The starting design is a 119-residue nanobody that sits against a TlpA family protein disulfide reductase from Fulvivirgaceae, using all three CDR loops and part of its framework.

Target sequence: MIKKITFIAGIFFAMFFDVNAQESVEIIKFDRLESLINDKEGKVKIINFWATWCGPCVKELPHFEAAREEFSGKVSVNLISLDFADQLSKVNRFVQKKALKSDIYLLDEIDYNSWIDKVDKSWTGAIPATLIINEKTGERKFVESELEEKELYSLIQDFLSKS

Starting nanobody: EVQLVESGGGLVQPGGSLRLSCAASGFTDDSYMESWVRQAPGKGLEWVSYINTEDGETNYADSVKGRFTISRDNSKNTLYLQMNSLRAEDTASYYCARLGYGPGGPTVWGQGTLVTVSS

In silico complex, binder last:
């Protein structure tokens, strides 16, 4: 028992810090996404649905990264990939090449009809799509379109002004 | 009104071939992702293959690589799945899906077509 605990503890400290935080996107199911949506940190929360194969999604990602930096401390940005889980390595390489710094997840739920309405009843399932939530007031908005930087910033500023 | 209609399913012997079709209609169309998904009896959904209609990139699940080929005829707005060297474990309902993005429209599923691989 003592030898196993010592060996595991030593390896876990080094591996957990290096691997889990930096190099691989977390694969999640809907329960975890629902927790992300419902968490209350007192911020404006952005949840963006994207995929590596979605040209308009990829085009708008820099706007979300810029917003994360511009509104640091006031806004949280969560990027939810709808890539198939078999393509995790492609997603990881994409995240690394684009230097994405937001919180990123791969949602492994390909039965779309079982969950998209639970995110927002207006959602048809098309991406890109963005959910924005004021965690203090409970106000939400769902946008089922590509967002230009000005549009995204305007939405964030509107939500922040109501805090 | 948008629609995806699969066809080409049926009963086939192990080692045989089938070609599935998915005809699209009613799209005002900038969709960039089409896929095949299957569901074996009593099992969950399994992704099979996709084609990115913008650049023609294709990908396959490991279970079907080298046996199945996804393709598209843009003039007929039709997606295909050529299935060769069929095995009993390929028995499933096969669905096509079109994932819409930008202003182009919603995620749409077909009704499915049954493939049975049996001696």
């Amino acid at each position: 028992m003592i030898k196993k605990i010592t060996f595991i503890a030593g390896i876990f400290f080094a591996m957990f810090f290096d691997v889990n935080a930096q190099e691989s996107v977390e694969i999640i199911k809907f329960d975890r996404l629902e927790s992300l949506i419902n968490d209350k940190e007192g911020k404006v929360k952005i949840i963006n649905f994207w995929a590596t194969w979605c040209g308009p999604c990829v085009k708008e990602l820099p706007h979300f990264e810029a917003a994360r930096e511009e509104f640091s401390g006031k806004v949280s940005v969560n990027l939810i990939s709808l890539d198939f889980a078999d393509q995790l390595s492609k997603v990881n390489r994409f995240v690394q090449k684009k230097a994405l710094k937001s919180d990123i997840y791969l949602l492994d739920e390909i039965d779309y009809n079982s969950w998209i309405d639970k995110v927002d009843k207006s959602w048809t399932g098309a991406i890109p799509a963005t959910l924005i939530i004021n965690e203090k007031t409970g106000e939400r908005k769902f946008v089922e379109s590509e967002l230009e930087e000005k549009e995204l910033y305007s939405l964030i500023q509107d939500f922040l002004s109501k805090s | 009104e948008v629609q995806l209609v699969e066809s080409g399913g049926g009963l086939v012997q192990p080692g045989g071939s089938l070609r599935l079709s998915c005809a699209a209609s009613g799209f005002t169309d900038d969709s960039y992702m089409e896929s095949w998904v299957r569901q074996a009896p009593g099992k969950g959904l399994e992704w099979v293959s996709y084609i990115n209609t913008e650049d023609g990139e294709t990908n396959y699940a490991d279970s079907v690589k080298g046996r199945f080929t996804i393709s598209r005829d843009n003039s007929k707005n039709t997606l295909y799945l050529q299935m060769n060297s069929l095995r009993a474990e390929d028995t499933a309902s096969y669905y096509c899906a079109r994932l819409g993005y930008g202003p182009g429209g919603p995620t749409v599923w077909g009704q499915g077509t049954l493939v049975t691989v049996s001696s």

All structures and binding outcomes here are computed predictions, not measurements. Numbering runs sequentially along each chain rather than by an antibody scheme.

In CDR3, L99 lies against target W53 and Y112, and Y101 against target W53, C54, P56 and I127. Binder G100 and G102 pair with the backbone of target I127, while binder P106 and T107 meet target T124. CDR1 places M33 on target W53 and F84, and CDR2 reaches those residues along with Q87 and K90. From the framework, L45 covers target I110 and D111, W47 covers F84, D86 and Q87, and W109 touches Y112. This design is the first baseline, and each variant is built on and compared with the baseline of the moment.

A note on T to G at position 107: it weakens predicted affinity for the target. This CDR3 threonine rests on target Y112 and hydrogen bonds to the backbones of T124 and G125. The variant cannot be placed with confidence, but glycine plausibly costs side-chain contact and makes the loop more flexible. T107 stays.

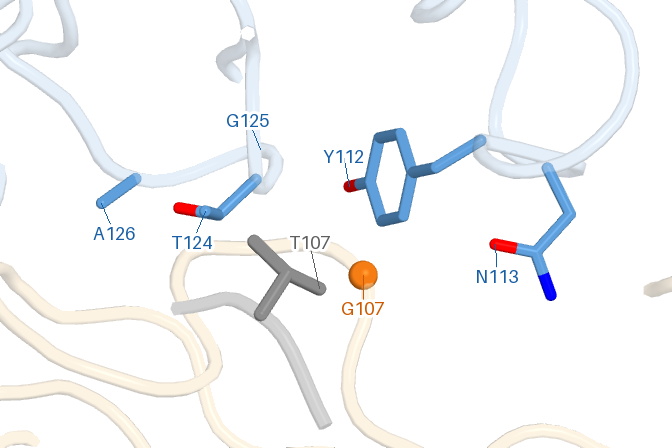
T to G at position 107 is laid onto the baseline pose near target Y112, T124 and G125, with the old side chain gray, the new residue orange and the target's residues blue. Throughout, dashed lines are the polar contacts of just the one model drawn; only those that persist from model to model count as bonds in the text.

Flagging M to H at position 33, N to E at position 59 and T to H at position 107: the combination is predicted to be looser than the baseline. The original residues touch target W53 and F84, Q87, and Y112, respectively. Histidine may be a poorer partner for those aromatic rings, but no reliable pose emerges and the swaps cannot be judged separately. None is kept.

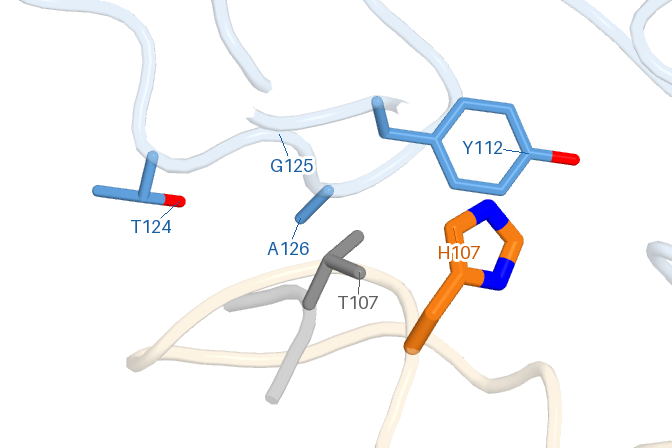
T to H at position 107 is shown beside target Y112, T124, G125 and A126.

In the presence of Y to R at position 50, E to R at position 57 and L to E at position 99, modeled binding appears greatly diminished. In the baseline, target K90 has a hydrogen bond with Y50 and a salt bridge with E57, both in CDR2. Two arginines would bring like charges to that lysine, and glutamate would put a charge where leucine meets target W53 and Y112. Either could hurt, though the variant's pose is uncertain. The baseline holds.

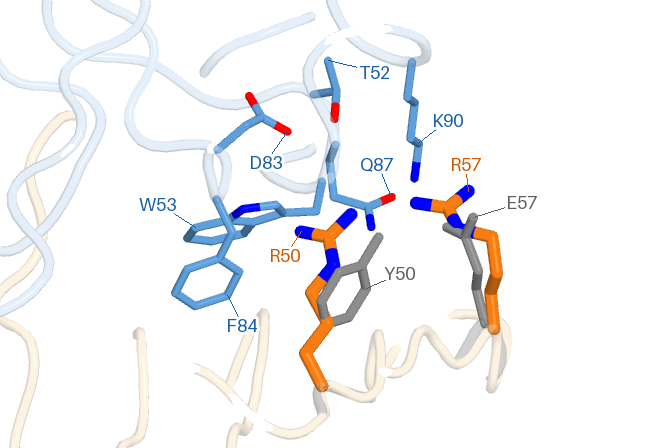
Y to R at position 50 and E to R at position 57 are laid onto the baseline pose near target W53, F84, Q87 and K90.

With Y to H at position 50 alone, the predicted interaction suffers. Tyrosine does two jobs here, lying against target F84 and hydrogen bonding to K90. There is no dependable pose to inspect, but the shorter histidine may be unable to do both. Y50 is retained.

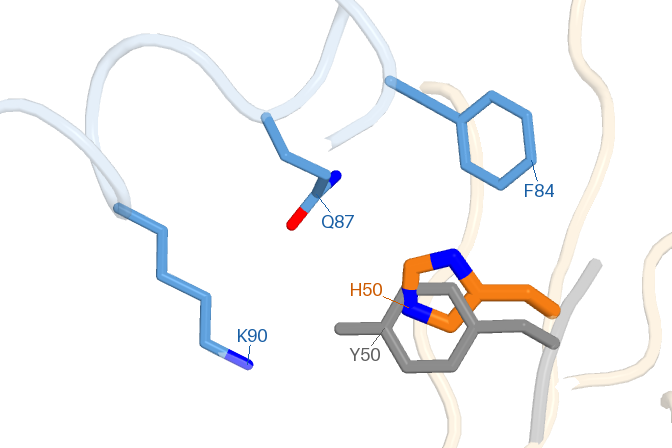
Y to H at position 50 is shown with target F84, Q87 and K90.

Computed affinity after Y to L at position 50, Y to F at position 101 and G to D at position 105 stands far below that of the baseline. Leucine has no hydroxyl to offer target K90. Phenylalanine keeps a ring for the patch around target W53 and P56, while aspartate adds a charge where CDR3 only grazes target A126. The complex is not modeled with confidence, and the loss cannot be assigned to one swap. All three are dropped.

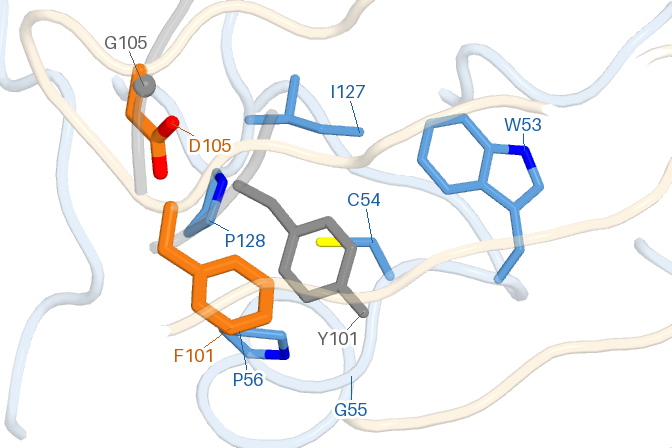
Y to F at position 101 and G to D at position 105 are shown with target W53, C54, P56 and I127.

The thing to know about E to P at position 57, L to I at position 99 and T to S at position 107 is that together they weaken the predicted interaction. Proline cannot form the salt bridge to target K90 and restricts the CDR2 backbone. Isoleucine reshapes the side chain facing target W53 and Y112, and serine removes a methyl group near Y112. Without a trustworthy pose, their separate effects are unclear, and the baseline is unchanged.

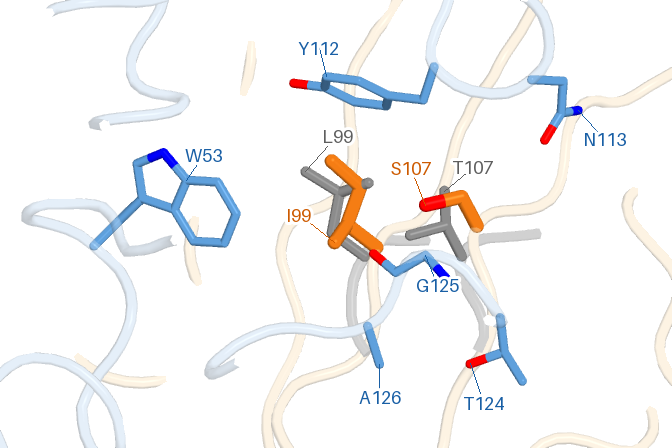
T to S at position 107 and L to I at position 99 are shown near target W53, Y112, T124 and G125.

A note on G to L at position 100: it lowers expected affinity. This glycine makes a backbone hydrogen bond with target I127. The variant has no settled placement, but such a close approach may leave little room for a bulky side chain, or require a bend that glycine makes easily. G100 stays.

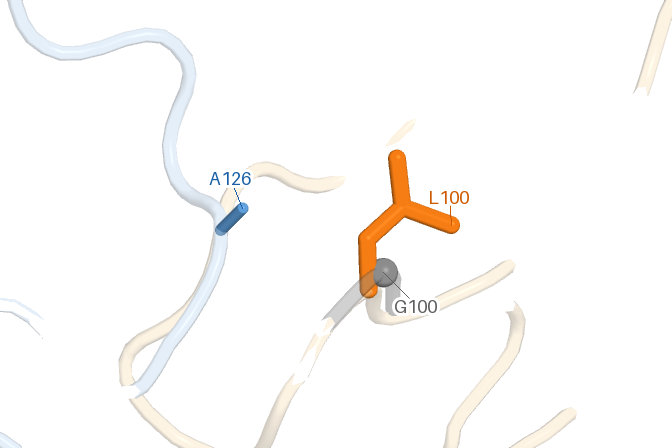
G to L at position 100 is laid onto the baseline pose beside target A126.

Flagging N to R at position 59: it is modeled as looser than the baseline. This CDR2 asparagine lies against target Q87. A long, positive arginine might crowd that spot or be repelled by nearby target K90, although the pose is too uncertain to tell. The swap is discarded.

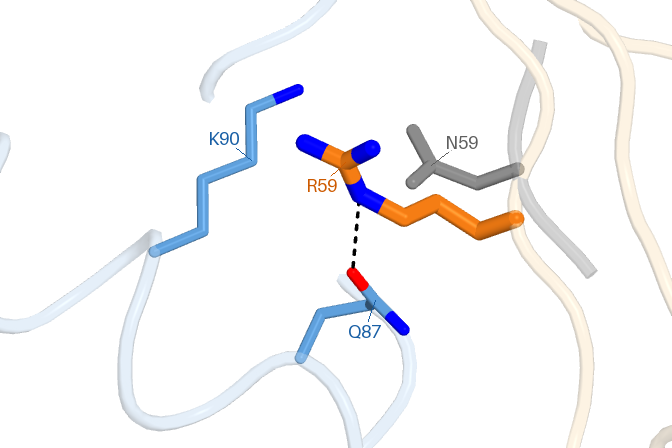
N to R at position 59 is shown with target Q87 and K90.

In the presence of M to L at position 33, E to D at position 57 and T to Y at position 107, predicted binding appears greatly enhanced. Binder L33 keeps contact with target W53 but not F84, and D57 preserves the salt bridge to target K90. Binder Y107 rests on target Y112 and hydrogen bonds to the backbone of I110, in place of threonine's bonds to T124 and G125. Framework W109 loses its contact with Y112. The longer reach of tyrosine is an attractive explanation, but the swaps arrive together and share the credit. All three enter the new baseline.

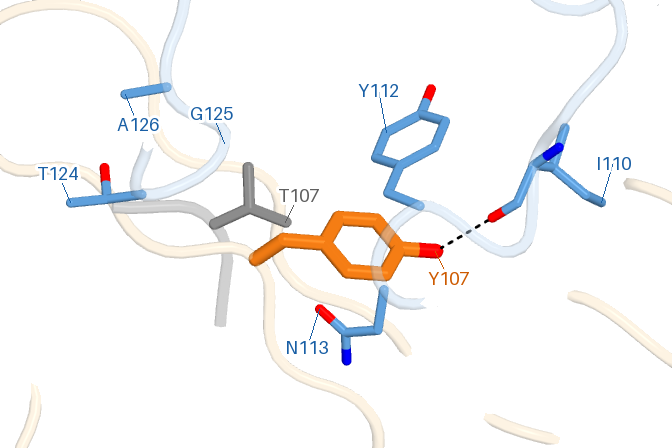
T to Y at position 107 is shown among target I110, Y112, N113, T124 and G125.

With Y to N at position 107, the modeled interaction suffers. Asparagine only brushes target Y112 and T124, giving up both the close packing and the hydrogen bond to I110. This suggests that a polar group alone is not enough, and that the length and flat surface of tyrosine matter. Y107 remains.

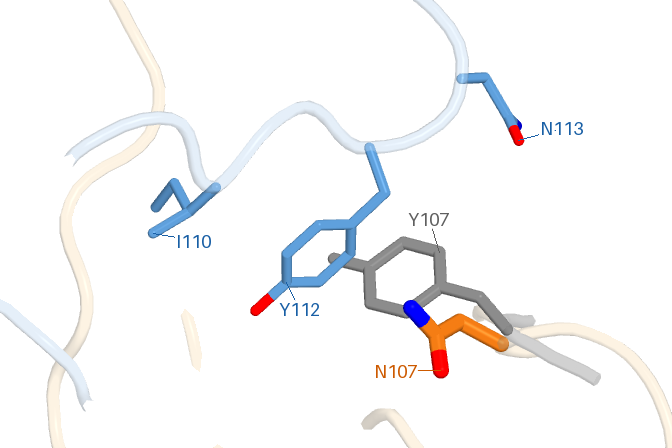
Y to N at position 107 is shown beside target I110, Y112 and N113.

Predicted affinity after Y to G at position 101 stands far below that of the baseline. The tyrosine spans target W53, C54, P56 and I127, and without it no convincing pose is found. Its ring probably anchors CDR3 on this largely nonpolar patch, so Y101 is kept.

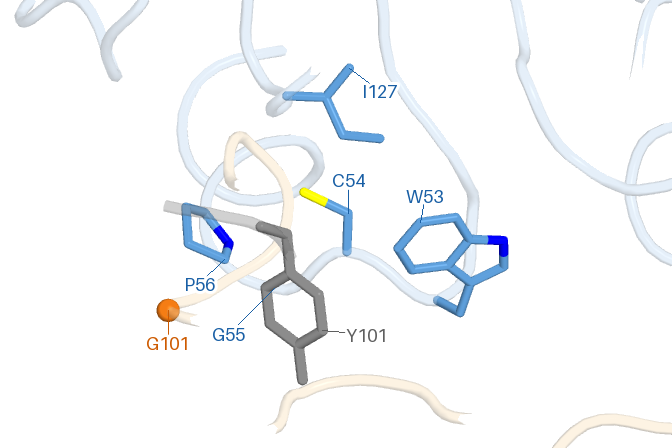
Y to G at position 101 is laid onto the baseline pose near target W53, C54, P56 and I127.

The thing to know about N to M at position 52 is that it sharply weakens the computed interaction. This CDR2 asparagine hydrogen bonds to the backbone of target W53, and methionine has no amide to take over that role. The variant cannot be positioned reliably, but the missing bond and the longer side chain are likely causes. N52 stays.

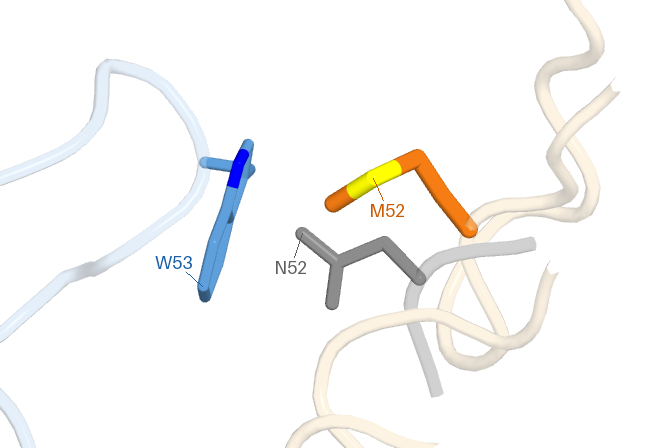
N to M at position 52 is shown next to target W53.

A note on L to V at position 99: it greatly reduces predicted affinity. Valine, one carbon smaller, still touches target W53 but no longer reaches Y112. Elsewhere, binder N52 and Y101 lose their contacts with target W53, and binder G102 loses its backbone bond to target I127. New contacts from binder P106 to target G125 and from binder Y107 to target W53 evidently do not compensate. Underfilling this spot seems to unsettle the surrounding interface, and the swap is not kept.

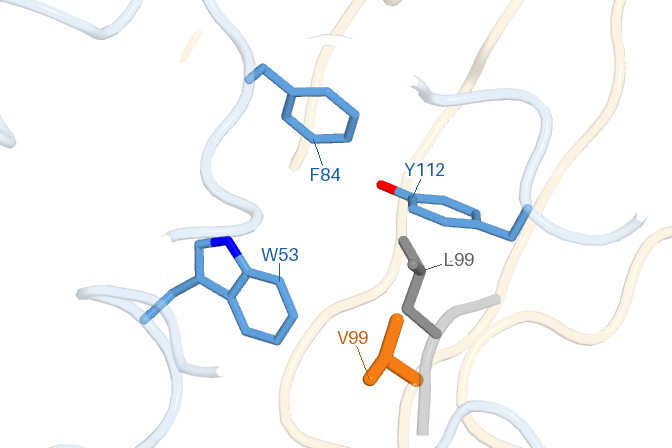
L to V at position 99 is shown with target W53, F84 and Y112.

Flagging G to S at position 102: it is predicted to be tighter than the baseline. Serine keeps the backbone pairing with target I127, adds hydrogen bonds to the backbones of A126 and P128, and nestles against P128, E144 and S145. Nearby, binder L99 gains contact with target I127, and binder G100 shows the backbone bond to I127 seen at the start. Binder Y101 trades its I127 contact for a hydrogen bond to the backbone of target W53. A small hydroxyl side chain appears well suited to the exposed backbone of this target loop, and S102 joins the baseline.

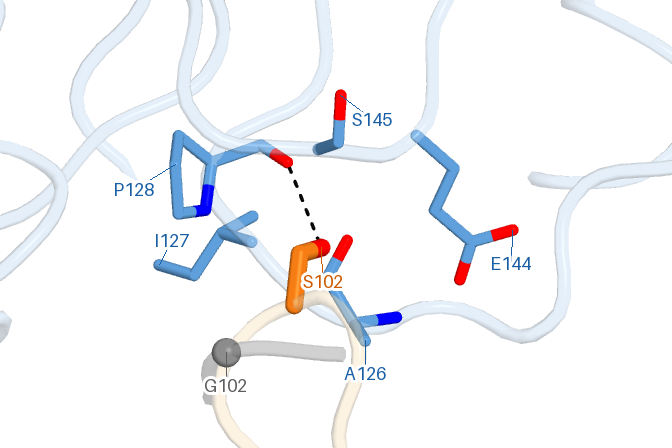
G to S at position 102 is shown among target A126, I127, P128, E144 and S145.

In the presence of L to I at position 99, modeled binding appears enhanced. Isoleucine holds both target W53 and Y112 while giving up I127. In CDR2, E54 gains a hydrogen bond to the backbone of target G55, and N59 eases away from target Q87. Isoleucine branches like valine but is as large as leucine, so reaching both rings seems to matter, though the contacts do not clearly explain its edge over leucine. This swap also belongs to an earlier losing trio on a different baseline, a reminder that a group's result does not describe each member. I99 is carried forward.

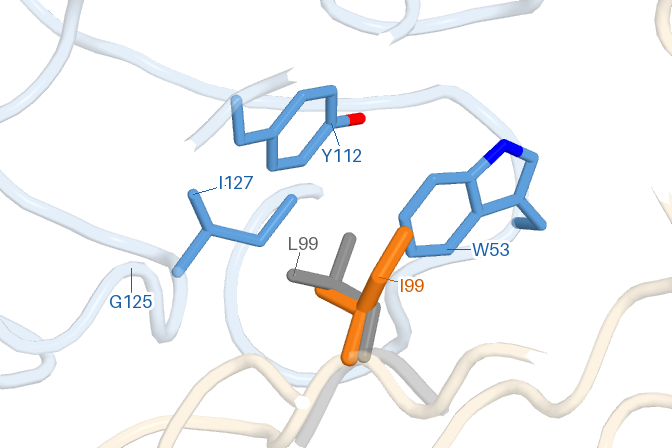
L to I at position 99 is shown with target W53, Y112, G125 and I127.

With N to S at position 59, I to R at position 99 and Y to M at position 107, the predicted interaction suffers badly. Serine gains a hydrogen bond to target Q87, which asparagine only skims. Arginine still contacts target W53 and Y112, but brings a charge between them. Methionine keeps only target Y112, whereas the baseline tyrosine also touches N113 and G125 and bonds to the backbones of I110 and T124. Binder Y50, E54 and G100 lose contacts with target W53, G55 and I127, respectively. The added charge and the lost ring are plausible causes, though neither is isolated. The baseline holds.

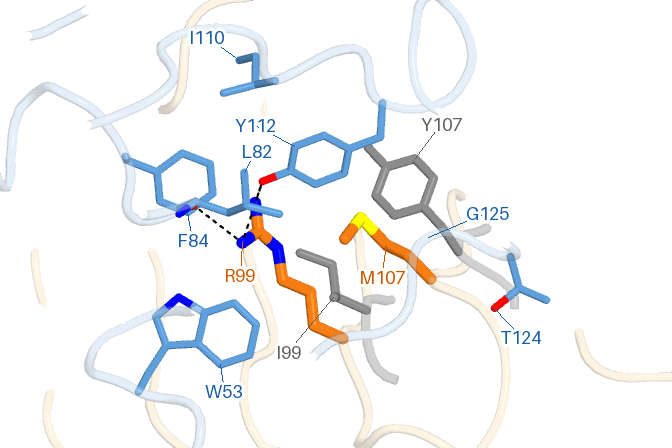
Y to M at position 107 and I to R at position 99 are shown near target W53, F84, I110, Y112 and T124.

The best design overall carries M to L at position 33, E to D at position 57, L to I at position 99, G to S at position 102 and T to Y at position 107. Its interface is modeled with confidence, and it is predicted to bind far better than the start.

Final nanobody: EVQLVESGGGLVQPGGSLRLSCAASGFTDDSYLESWVRQAPGKGLEWVSYINTEDGDTNYADSVKGRFTISRDNSKNTLYLQMNSLRAEDTASYYCARIGYSPGGPYVWGQGTLVTVSS

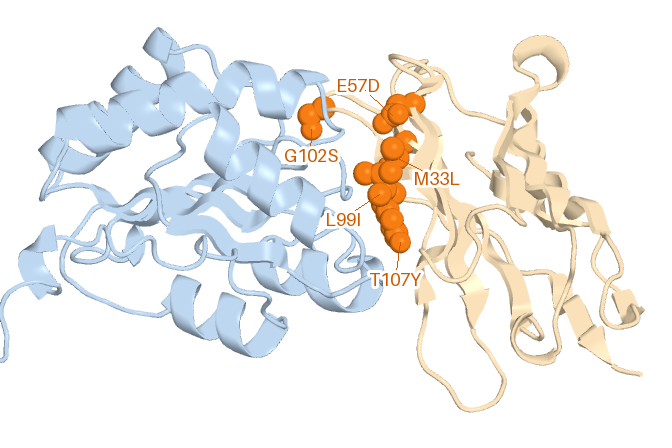
The whole final complex is shown with the target pale blue, the binder pale orange and the side chains that differ from the start as orange spheres.

Against this target, the predictions favor a binder that covers the aromatic rings of W53, F84 and Y112 and hydrogen bonds to the backbone around them. In CDR3, that means a nonpolar residue at position 99 large enough to span target W53 and Y112, with isoleucine the best tried. It also means glycine at 100 and serine at 102 along target I127, and tyrosines at 101 and 107 that combine broad packing with hydrogen bonds. In CDR2, the predictions favor Y50 for target F84 and K90, and N52 for the backbone of target W53.

Binder L33 meets both W53 and F84 of the target in the final model, and framework V37, L45 and W47 add packing, but none is tested alone. An acid at binder position 57 is a reasonable default, although its salt bridge is not among the final contacts. The predictions argue against shrinking positions 99, 101 or 107, putting bulk at 100, or replacing Y50 or N52. They also disfavor arginine near target K90 and, on the evidence of combined swaps only, a charge of either sign at position 99.